# A helical minibinder for N5-carboxyaminoimidazole ribonucleotide mutase

This site on N5-carboxyaminoimidazole ribonucleotide mutase, an enzyme of purine biosynthesis, posed a problem of mixed chemistry. Leucines, prolines and alanines lay among histidines, an aspartate and exposed backbone, so a binder had to cover greasy surface without stranding the polar groups beside it.

Target sequence: MVKVGMPKVGIIMGSDSDLPVMKEAAKVLEDFEVDYEMKVISAHRTPERLHEYARTAEERGIEVIIAGAGGAAHLPGVLAALTMIPVIGVPIKSKALNGLDSLLSIVQMPPGIPVATVGIDGAKNAALLALEILSIKYPEIKEKLKKYREDMKRKVEEKSKKLEELGWRKYLEG

Starting binder: GKEMRKKQFEILEKAAKEFIEKARKNFPKEQADALEEELDEDLESFSKMAKLMTDEEFIRYHLNMKGFIKALMKLL

Backbone model:
């Protein structure tokens, strides 16, 4: 349940075909108990809706936007041009250039209009970056991120111990 | 203004056409076809979004399109 006074994250994608990637951002936000909304908004098919979203998002309590773009879709760049809200672009693997076109469509922003960009299909890291941005203002989120990183450290140490005990051949069997 | 936007669209269309002509020499046909379709849709989307943008928003965004096509050209 989202607590009163907590921030909200917008997760935007140009097509529902992006959902298998973008759902990973939602899962992370849910684990941190941070409110979010997911919308399919196409610059090509629903440009007026995209414009309205960008213009009204801040008033609706959105503090970070995660925008997924497959192919040469410029959704993150359009959002960044229309709003002051930080935009995190997720390039999504595409048929034409396997996501390199997606990446280039996002990172080639002019000076003064930034988009924070993660790796191809990197929706989990986009959500973690959104949480890091929010953690500047929200100490509860910062404490959850500290625990998240400690858990990652513990898991690596456990894997190392198991490898040291079993050796590489037996480790890979199981 | 309107004349500035028309000139910028003409520049983008010429750059995209030039890229596709070169891409057909450097990529397999299926990949070049996919790139052409993507760029055609991208330019159409930009045209639609531009009608909703102020001149300031347009100026900010059209440079992204230029940088993208320029970066694609460097792959060739």
């Amino acid at each position: 349940m989202v607590k009163v006074g907590m921030p909200k994250v917008g997760i935007i994608m140009g097509s529902d075909s992006d959902l298998p990637v973008m759902k990973e951002a939602a899962k992370v936000l849910e684990d941190f108990e941070v409110d979010y909304e997911m919308k399919v908004i196409s610059a090509h098919r629903t440009p007026e809706r995209l414009h309205e979203y960008a213009r009204t998002a801040e008033e609706r309590g959105i503090e970070v936007i995660i925008a997924g773009a497959g192919g040469a879709a410029h959704l993150p760049g359009v959002l960044a041009a229309l709003t002051m809200i930080p935009v995190i672009g997720v390039p999504i693997k595409s048929k034409a250039l396997n996501g390199l076109d997606s990446l280039l469509s996002i990172v080639q922003m002019p000076p003064g209009i930034p988009v924070a960009t993660v790796g191809i299909d990197g929706a989990k890291n986009a959500a973690l970056l959104a949480l890091e941005i929010l953690s500047i203002k929200y100490p509860e989120i910062k404490e959850k991120l500290k625990k998240y990183r400690e858990d990652m450290k513990r898991k690596v140490e456990e894997k190392s111990k198991k490898l040291e005990e079993l050796g590489w051949r037996k480790y890979l069997e199981g | 203004g309107k004349e500035m936007r028309k000139k910028q669209f003409e520049i983008l269309e010429k750059a995209a056409k030039e890229f596709i002509e070169k891409a057909r020499k450097n990529f397999p046909k299926e990949q070049a076809d996919a790139l052409e379709e993507e760029l055609d849709e991208d330019l159409e989307s930009f045209s639609k979004m531009a009608k909703l943008m102020t001149d300031e928003e347009f100026i900010r965004y059209h440079l992204n399109m230029k940088g993208f096509i320029k970066a694609l050209m460097k792959l060739l």

The binder's second and third helices formed most of the interface. Each design added swaps to the working design, the best found up to that point. All structures and effects on binding came from prediction, and are presumably reasonable guesses rather than measurements.

## The second helix and its neighbors

The first design was F27I/K48R. Binder Phe27 rested on the target's Leu97, while Lys48 touched target Pro47 and hydrogen-bonded to the backbone of His44. The interface was predicted to bind worse. Arg48 kept the hydrogen bond but left Pro47, Ile27 made no lasting contact, and binder Gln31 lost target Ala96 and Leu97. Either swap could have been responsible.

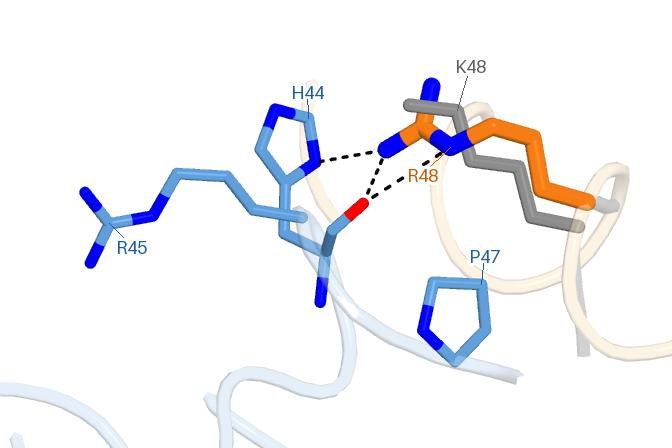
K48R beside target His44, Arg45 and Pro47, with the old side chain gray, the new one orange and target residues blue. Each close-up shows one of several predicted models, with close polar atoms joined by dashes; only those that persist from model to model count as bonds in the text.

F27V/N64L again replaced the ring over target Leu97, along with binder Asn64, which hydrogen-bonded to target His74 and touched Met109. The modelled complex appeared less stable than the working design. Val27 fell short of the target, and Leu64 met His74, Gly77 and Met109 but could form no side-chain hydrogen bond. Both losses may have mattered.

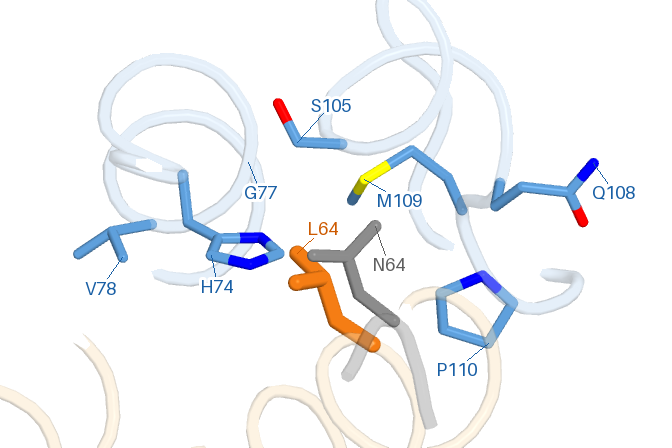
N64L among target His74, Gly77 and Met109.

E41K reversed the charge of a binder residue that only grazed target His44. It was expected to come out level with the working design, and was not kept. Lys41 was just as peripheral, which probably explained why its charge mattered so little.

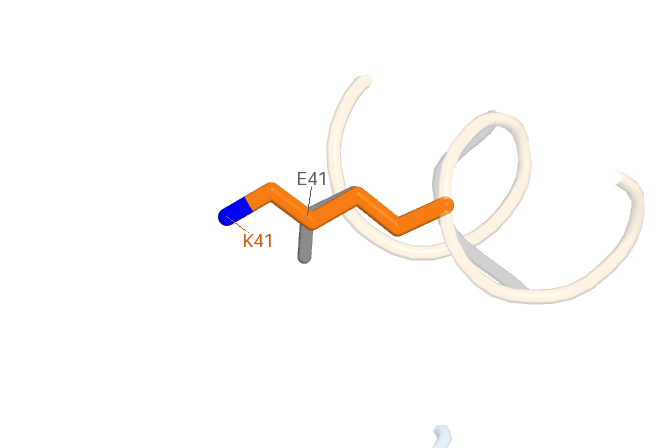
E41K, with no target residue close enough to be drawn.

## The third helix and the His74 patch

L35F/R60W/A71Y introduced three aromatic rings. Binder Leu35 had touched target Ala96 and Leu97, Arg60 had touched Ala81 and Ile113, and Ala71 had touched Leu104 and Gln108. By prediction, the variant probably bound less strongly. Phe35 kept its partners, but Trp60 lost Ala81, and Tyr71 gave up Leu104 while hydrogen-bonding to Gln108. Binder Leu75 also left target Leu100, suggesting that the added bulk disturbed the fit.

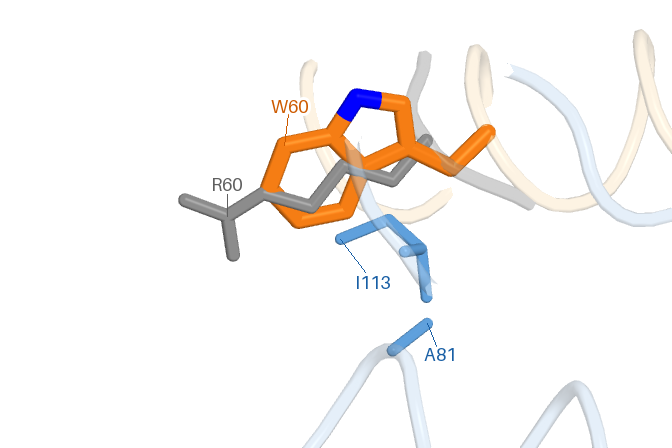
R60W beside target Ala81 and Ile113.

G67R/F68Y changed two neighbors. Binder Gly67 hardly reached target Gln108, whereas Phe68 lay among Ala72, His74, Asp101, Leu104 and Ser105. The computed interface bound better, and this became the working design. Arg67 stretched across Gln108, Met109 and Pro110 and hydrogen-bonded to the Gln108 backbone, while Tyr68 kept the old ring's partners. Covering unused surface was a plausible gain, though the tyrosine may have contributed too.

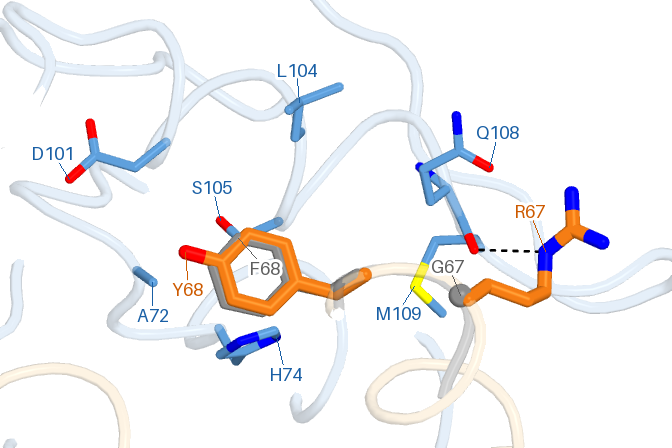
G67R/F68Y against target Ala72, His74, Asp101, Leu104, Ser105, Gln108 and Met109.

L35Q/Y68E put polar side chains in place of binder Leu35, on target Ala96 and Leu97, and Tyr68, between His74 and Leu104. The predicted complex appeared far less stable, and the binder could not be placed reliably enough to read its contacts. Both swaps removed hydrophobic surface, and Glu68 would presumably have brought a negative charge close to target Asp101.

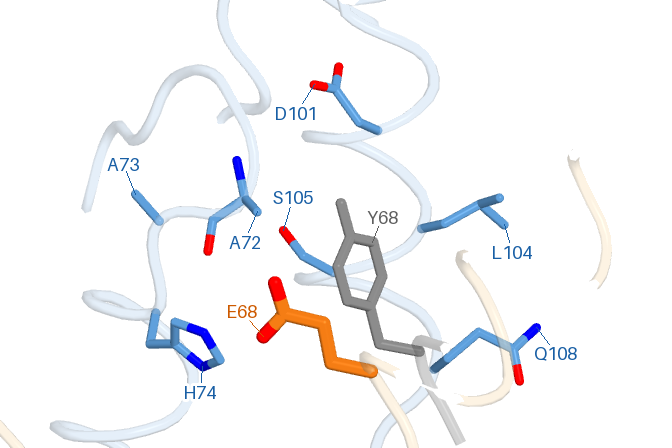
Y68E with target His74, Asp101 and Leu104 around it.

## The Pro47 patch and nearby contacts

M49Q replaced a binder methionine nestled among target Ala43, Pro47, Leu50 and Val78. It was expected to fall behind the working design. Gln49 hydrogen-bonded to target His51 and the Ala43 backbone but lost Leu50, and binder Leu52 lost its backbone hydrogen bond to His51. The new bonds apparently did not repay the cost of placing an amide in a greasy hollow.

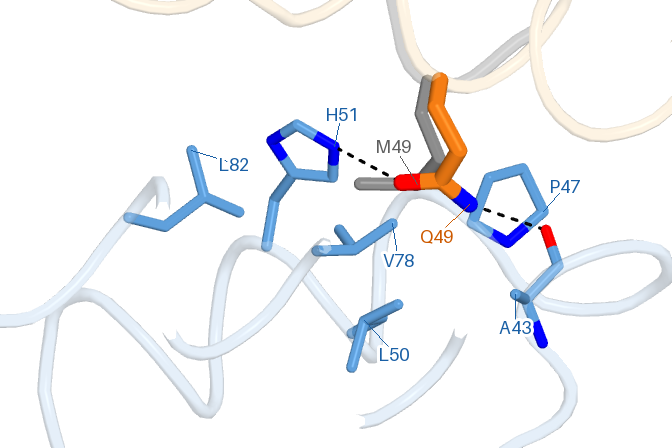
M49Q among target Ala43, Pro47, Leu50, His51 and Val78.

L52N/Y68L altered both main helices. Binder Leu52 had covered target Pro47, Glu48 and His51, and Tyr68 had occupied the patch beside His74. The variant was predicted to bind far less strongly. Asn52 held no lasting contact, binder Lys48 lost its hold on target His44 and Pro47, and Leu68 no longer reached His74 or Asp101. Two anchors seemed to have loosened at once.

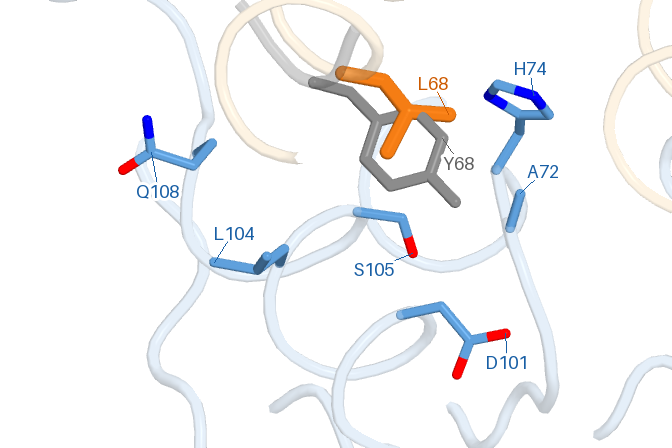
Y68L near target Ala72, His74, Asp101, Leu104 and Ser105.

S45A removed the hydroxyl from a binder serine lying against target Ala43 and His44. The modelled interface bound no differently, and the serine stayed. Ala45 touched the same residues, so the hydroxyl probably added little.

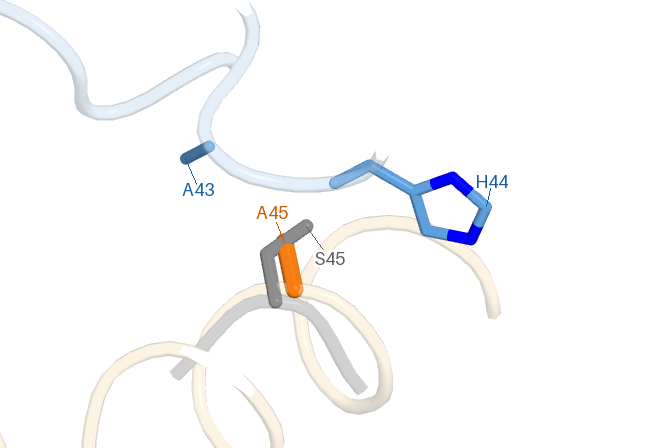
S45A against target Ala43 and His44.

## Around Asp101, Gln108 and His44

E38Q/M65I/R67L changed binder Glu38, which sat near the like-charged target Asp101; Met65, which touched His74; and Arg67, which spanned Gln108 to Pro110. The computed complex appeared more stable, and all three swaps were carried forward.

Gln38 settled against target Gly71 and Ala72, Ile65 kept His74, and Leu67 covered the arginine's surface without its hydrogen bond. Binder Asn64 gained hydrogen bonds to the backbone of target Ser105 and Gln108. Relief of charge repulsion and a snugger third helix were both plausible, but no swap was tested alone.

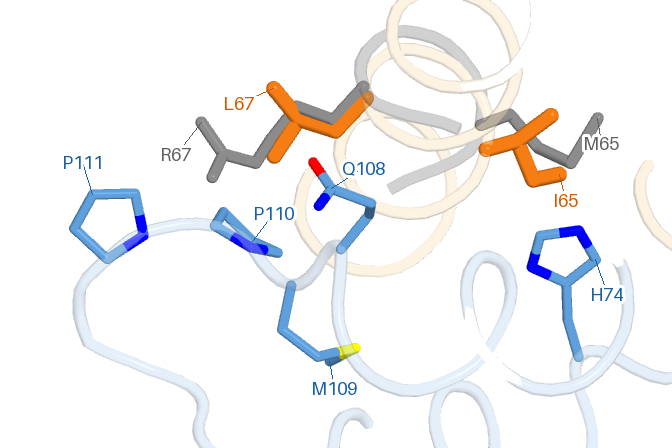
M65I and R67L beside target His74, Gln108, Met109 and Pro110.

K48Q replaced the binder lysine that touched target His44 and Pro47 and hydrogen-bonded to the His44 backbone. The prediction placed it behind the working design. Gln48 retained only Pro47, and binder Glu41 and Glu44 also lost His44. Lysine's reach and charged tip probably helped secure this loop, although the earlier arginine design left open whether any long cation would do.

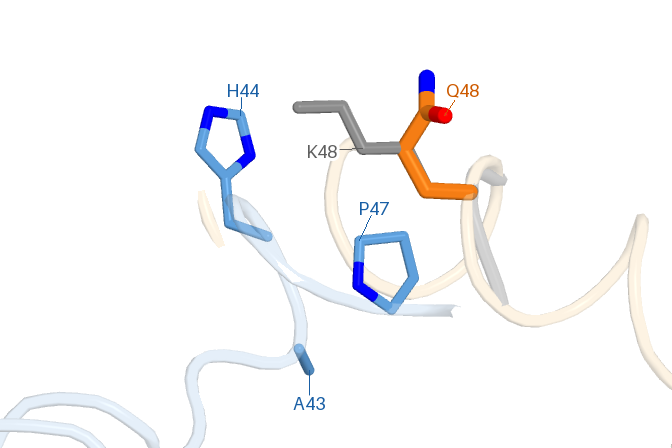
K48Q near target Ala43, His44 and Pro47.

A71P put proline in the third helix, where the binder's alanine met target Leu104 and Gln108. The variant was expected to bind far less strongly. Pro71 kept both contacts, yet distant ones with target His44 disappeared. Proline lacks the backbone NH that a helix needs, so distortion of the binder was the likely cause.

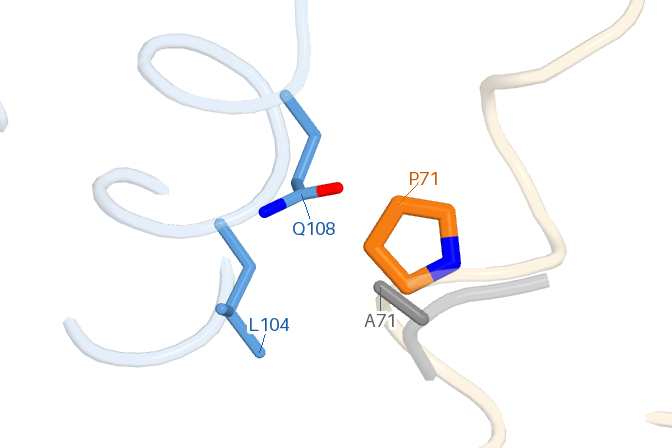
A71P against target Leu104 and Gln108.

## The Ala81 and Leu82 edge and the rim

D42S/E57L removed two binder acids. Asp42 had touched target Ala72 and His74, while Glu57 had leaned on Leu82 and formed a salt bridge with Arg55. The interface was predicted to bind worse. Ser42 hydrogen-bonded to the Ala72 backbone but left His74, and Leu57 added Ala81 at the expense of the salt bridge. Either trade may have been unfavorable.

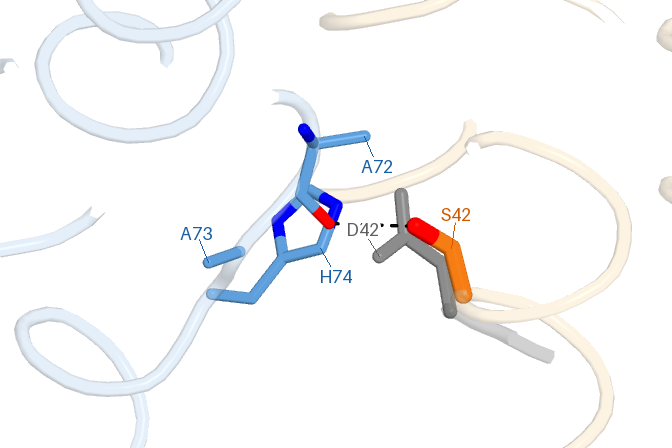
D42S beside target Ala72, Ala73 and His74.

R60N shortened a binder side chain that touched target Ala81 and Ile113 and hydrogen-bonded to the Ala81 backbone. The modelled complex appeared more stable, and this became the working design. Asn60 gave up Ala81 and lay against Pro110 and Ile113. A compact residue may have fitted more easily, consistent with the earlier tryptophan design, but the contacts alone did not explain the gain.

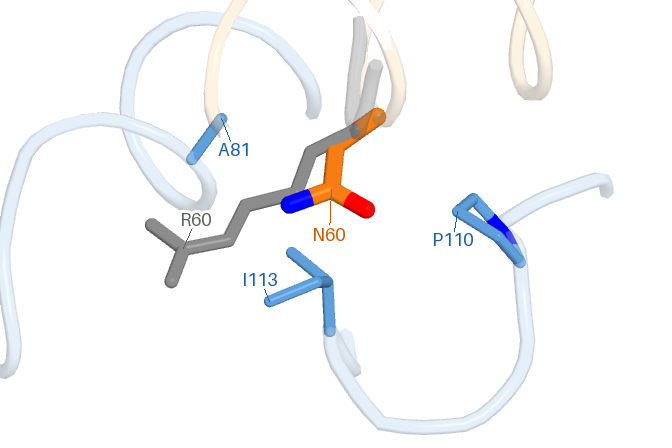
R60N among target Ala81, Pro110 and Ile113.

E41H/E44N/L52N changed binder Glu41 and Glu44, which respectively touched and hydrogen-bonded to target His44, together with Leu52 over Pro47, Glu48 and His51. It was predicted to trail the working design. His41 and Asn44 both held on to His44, but Asn52 kept only His51, and binder Gln38 and Asp42 left target Ala72. Uncovering Pro47 was a likely cost, as in the other Asn52 design, though neither isolated it.

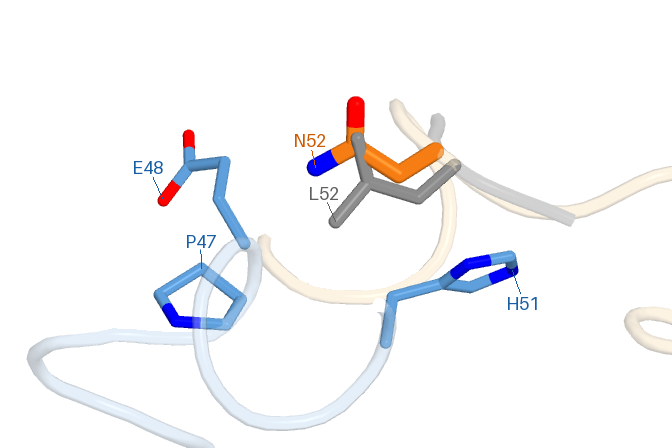
L52N near target Pro47, Glu48 and His51.

E30L/E57D replaced binder Glu30, which had no lasting target contact, and Glu57, which touched target Leu82. In the model, the variant probably bound less strongly. Leu30 stayed clear of the target and Asp57 still met Leu82, so the contacts gave no explanation. Aspartate's weaker preference for helices was one possibility.

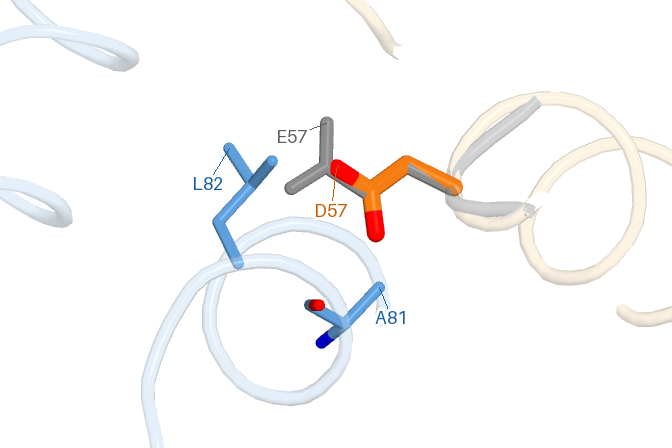
E57D beside target Ala81 and Leu82.

A15G/S45A changed binder Ala15, away from the target in the first helix, and Ser45, against target Ala43 and His44. The computed interface bound no differently, and neither swap was kept. Gly15 made no contact and Ala45 retained both partners, again suggesting that the hydroxyl was dispensable.

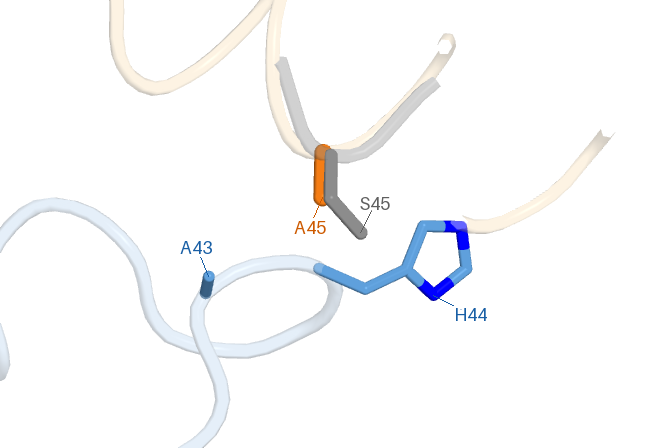
S45A next to target Ala43 and His44.

## What the target wants from a binder

The best design overall was the one that added R60N. It carried E38Q/R60N/M65I/G67L/F68Y relative to the start and was predicted to bind far better, with a confidently modelled interface.

Final binder: GKEMRKKQFEILEKAAKEFIEKARKNFPKEQADALEEQLDEDLESFSKMAKLMTDEEFINYHLNIKLYIKALMKLL

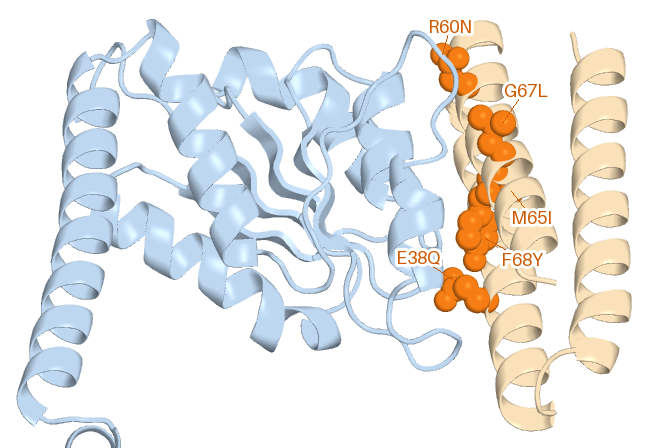
The whole final complex, with the target pale blue, the binder pale orange and the side chains that differ from the start as orange spheres.

On the third helix, the predictions favored an aromatic ring at binder position 68, between target His74 and Leu104, and a side chain at 67 long enough to reach Gln108. They also favored Asn64 for hydrogen bonds to His74 and the target backbone, isoleucine at 65, a compact asparagine at 60 and a small helix former at 71.

On and beside the second helix, they favored hydrophobic Met49 and Leu52 around target Pro47, Lys48 at the His44 backbone, Phe27 and Leu35 over Leu97, and neutral Gln38 near Asp101. Binder position 41 tolerated either charge, and 45 took serine or alanine. Designs that replaced Asp42 or Glu57 fared worse.

The evidence was cleanest at positions 48, 49, 60 and 71, where single swaps changed the outcome, while the other preferences rested on combinations. The predictions argued against acids near target Asp101, polar replacements for hydrophobic anchors, several bulky rings added at once, and proline in the third helix.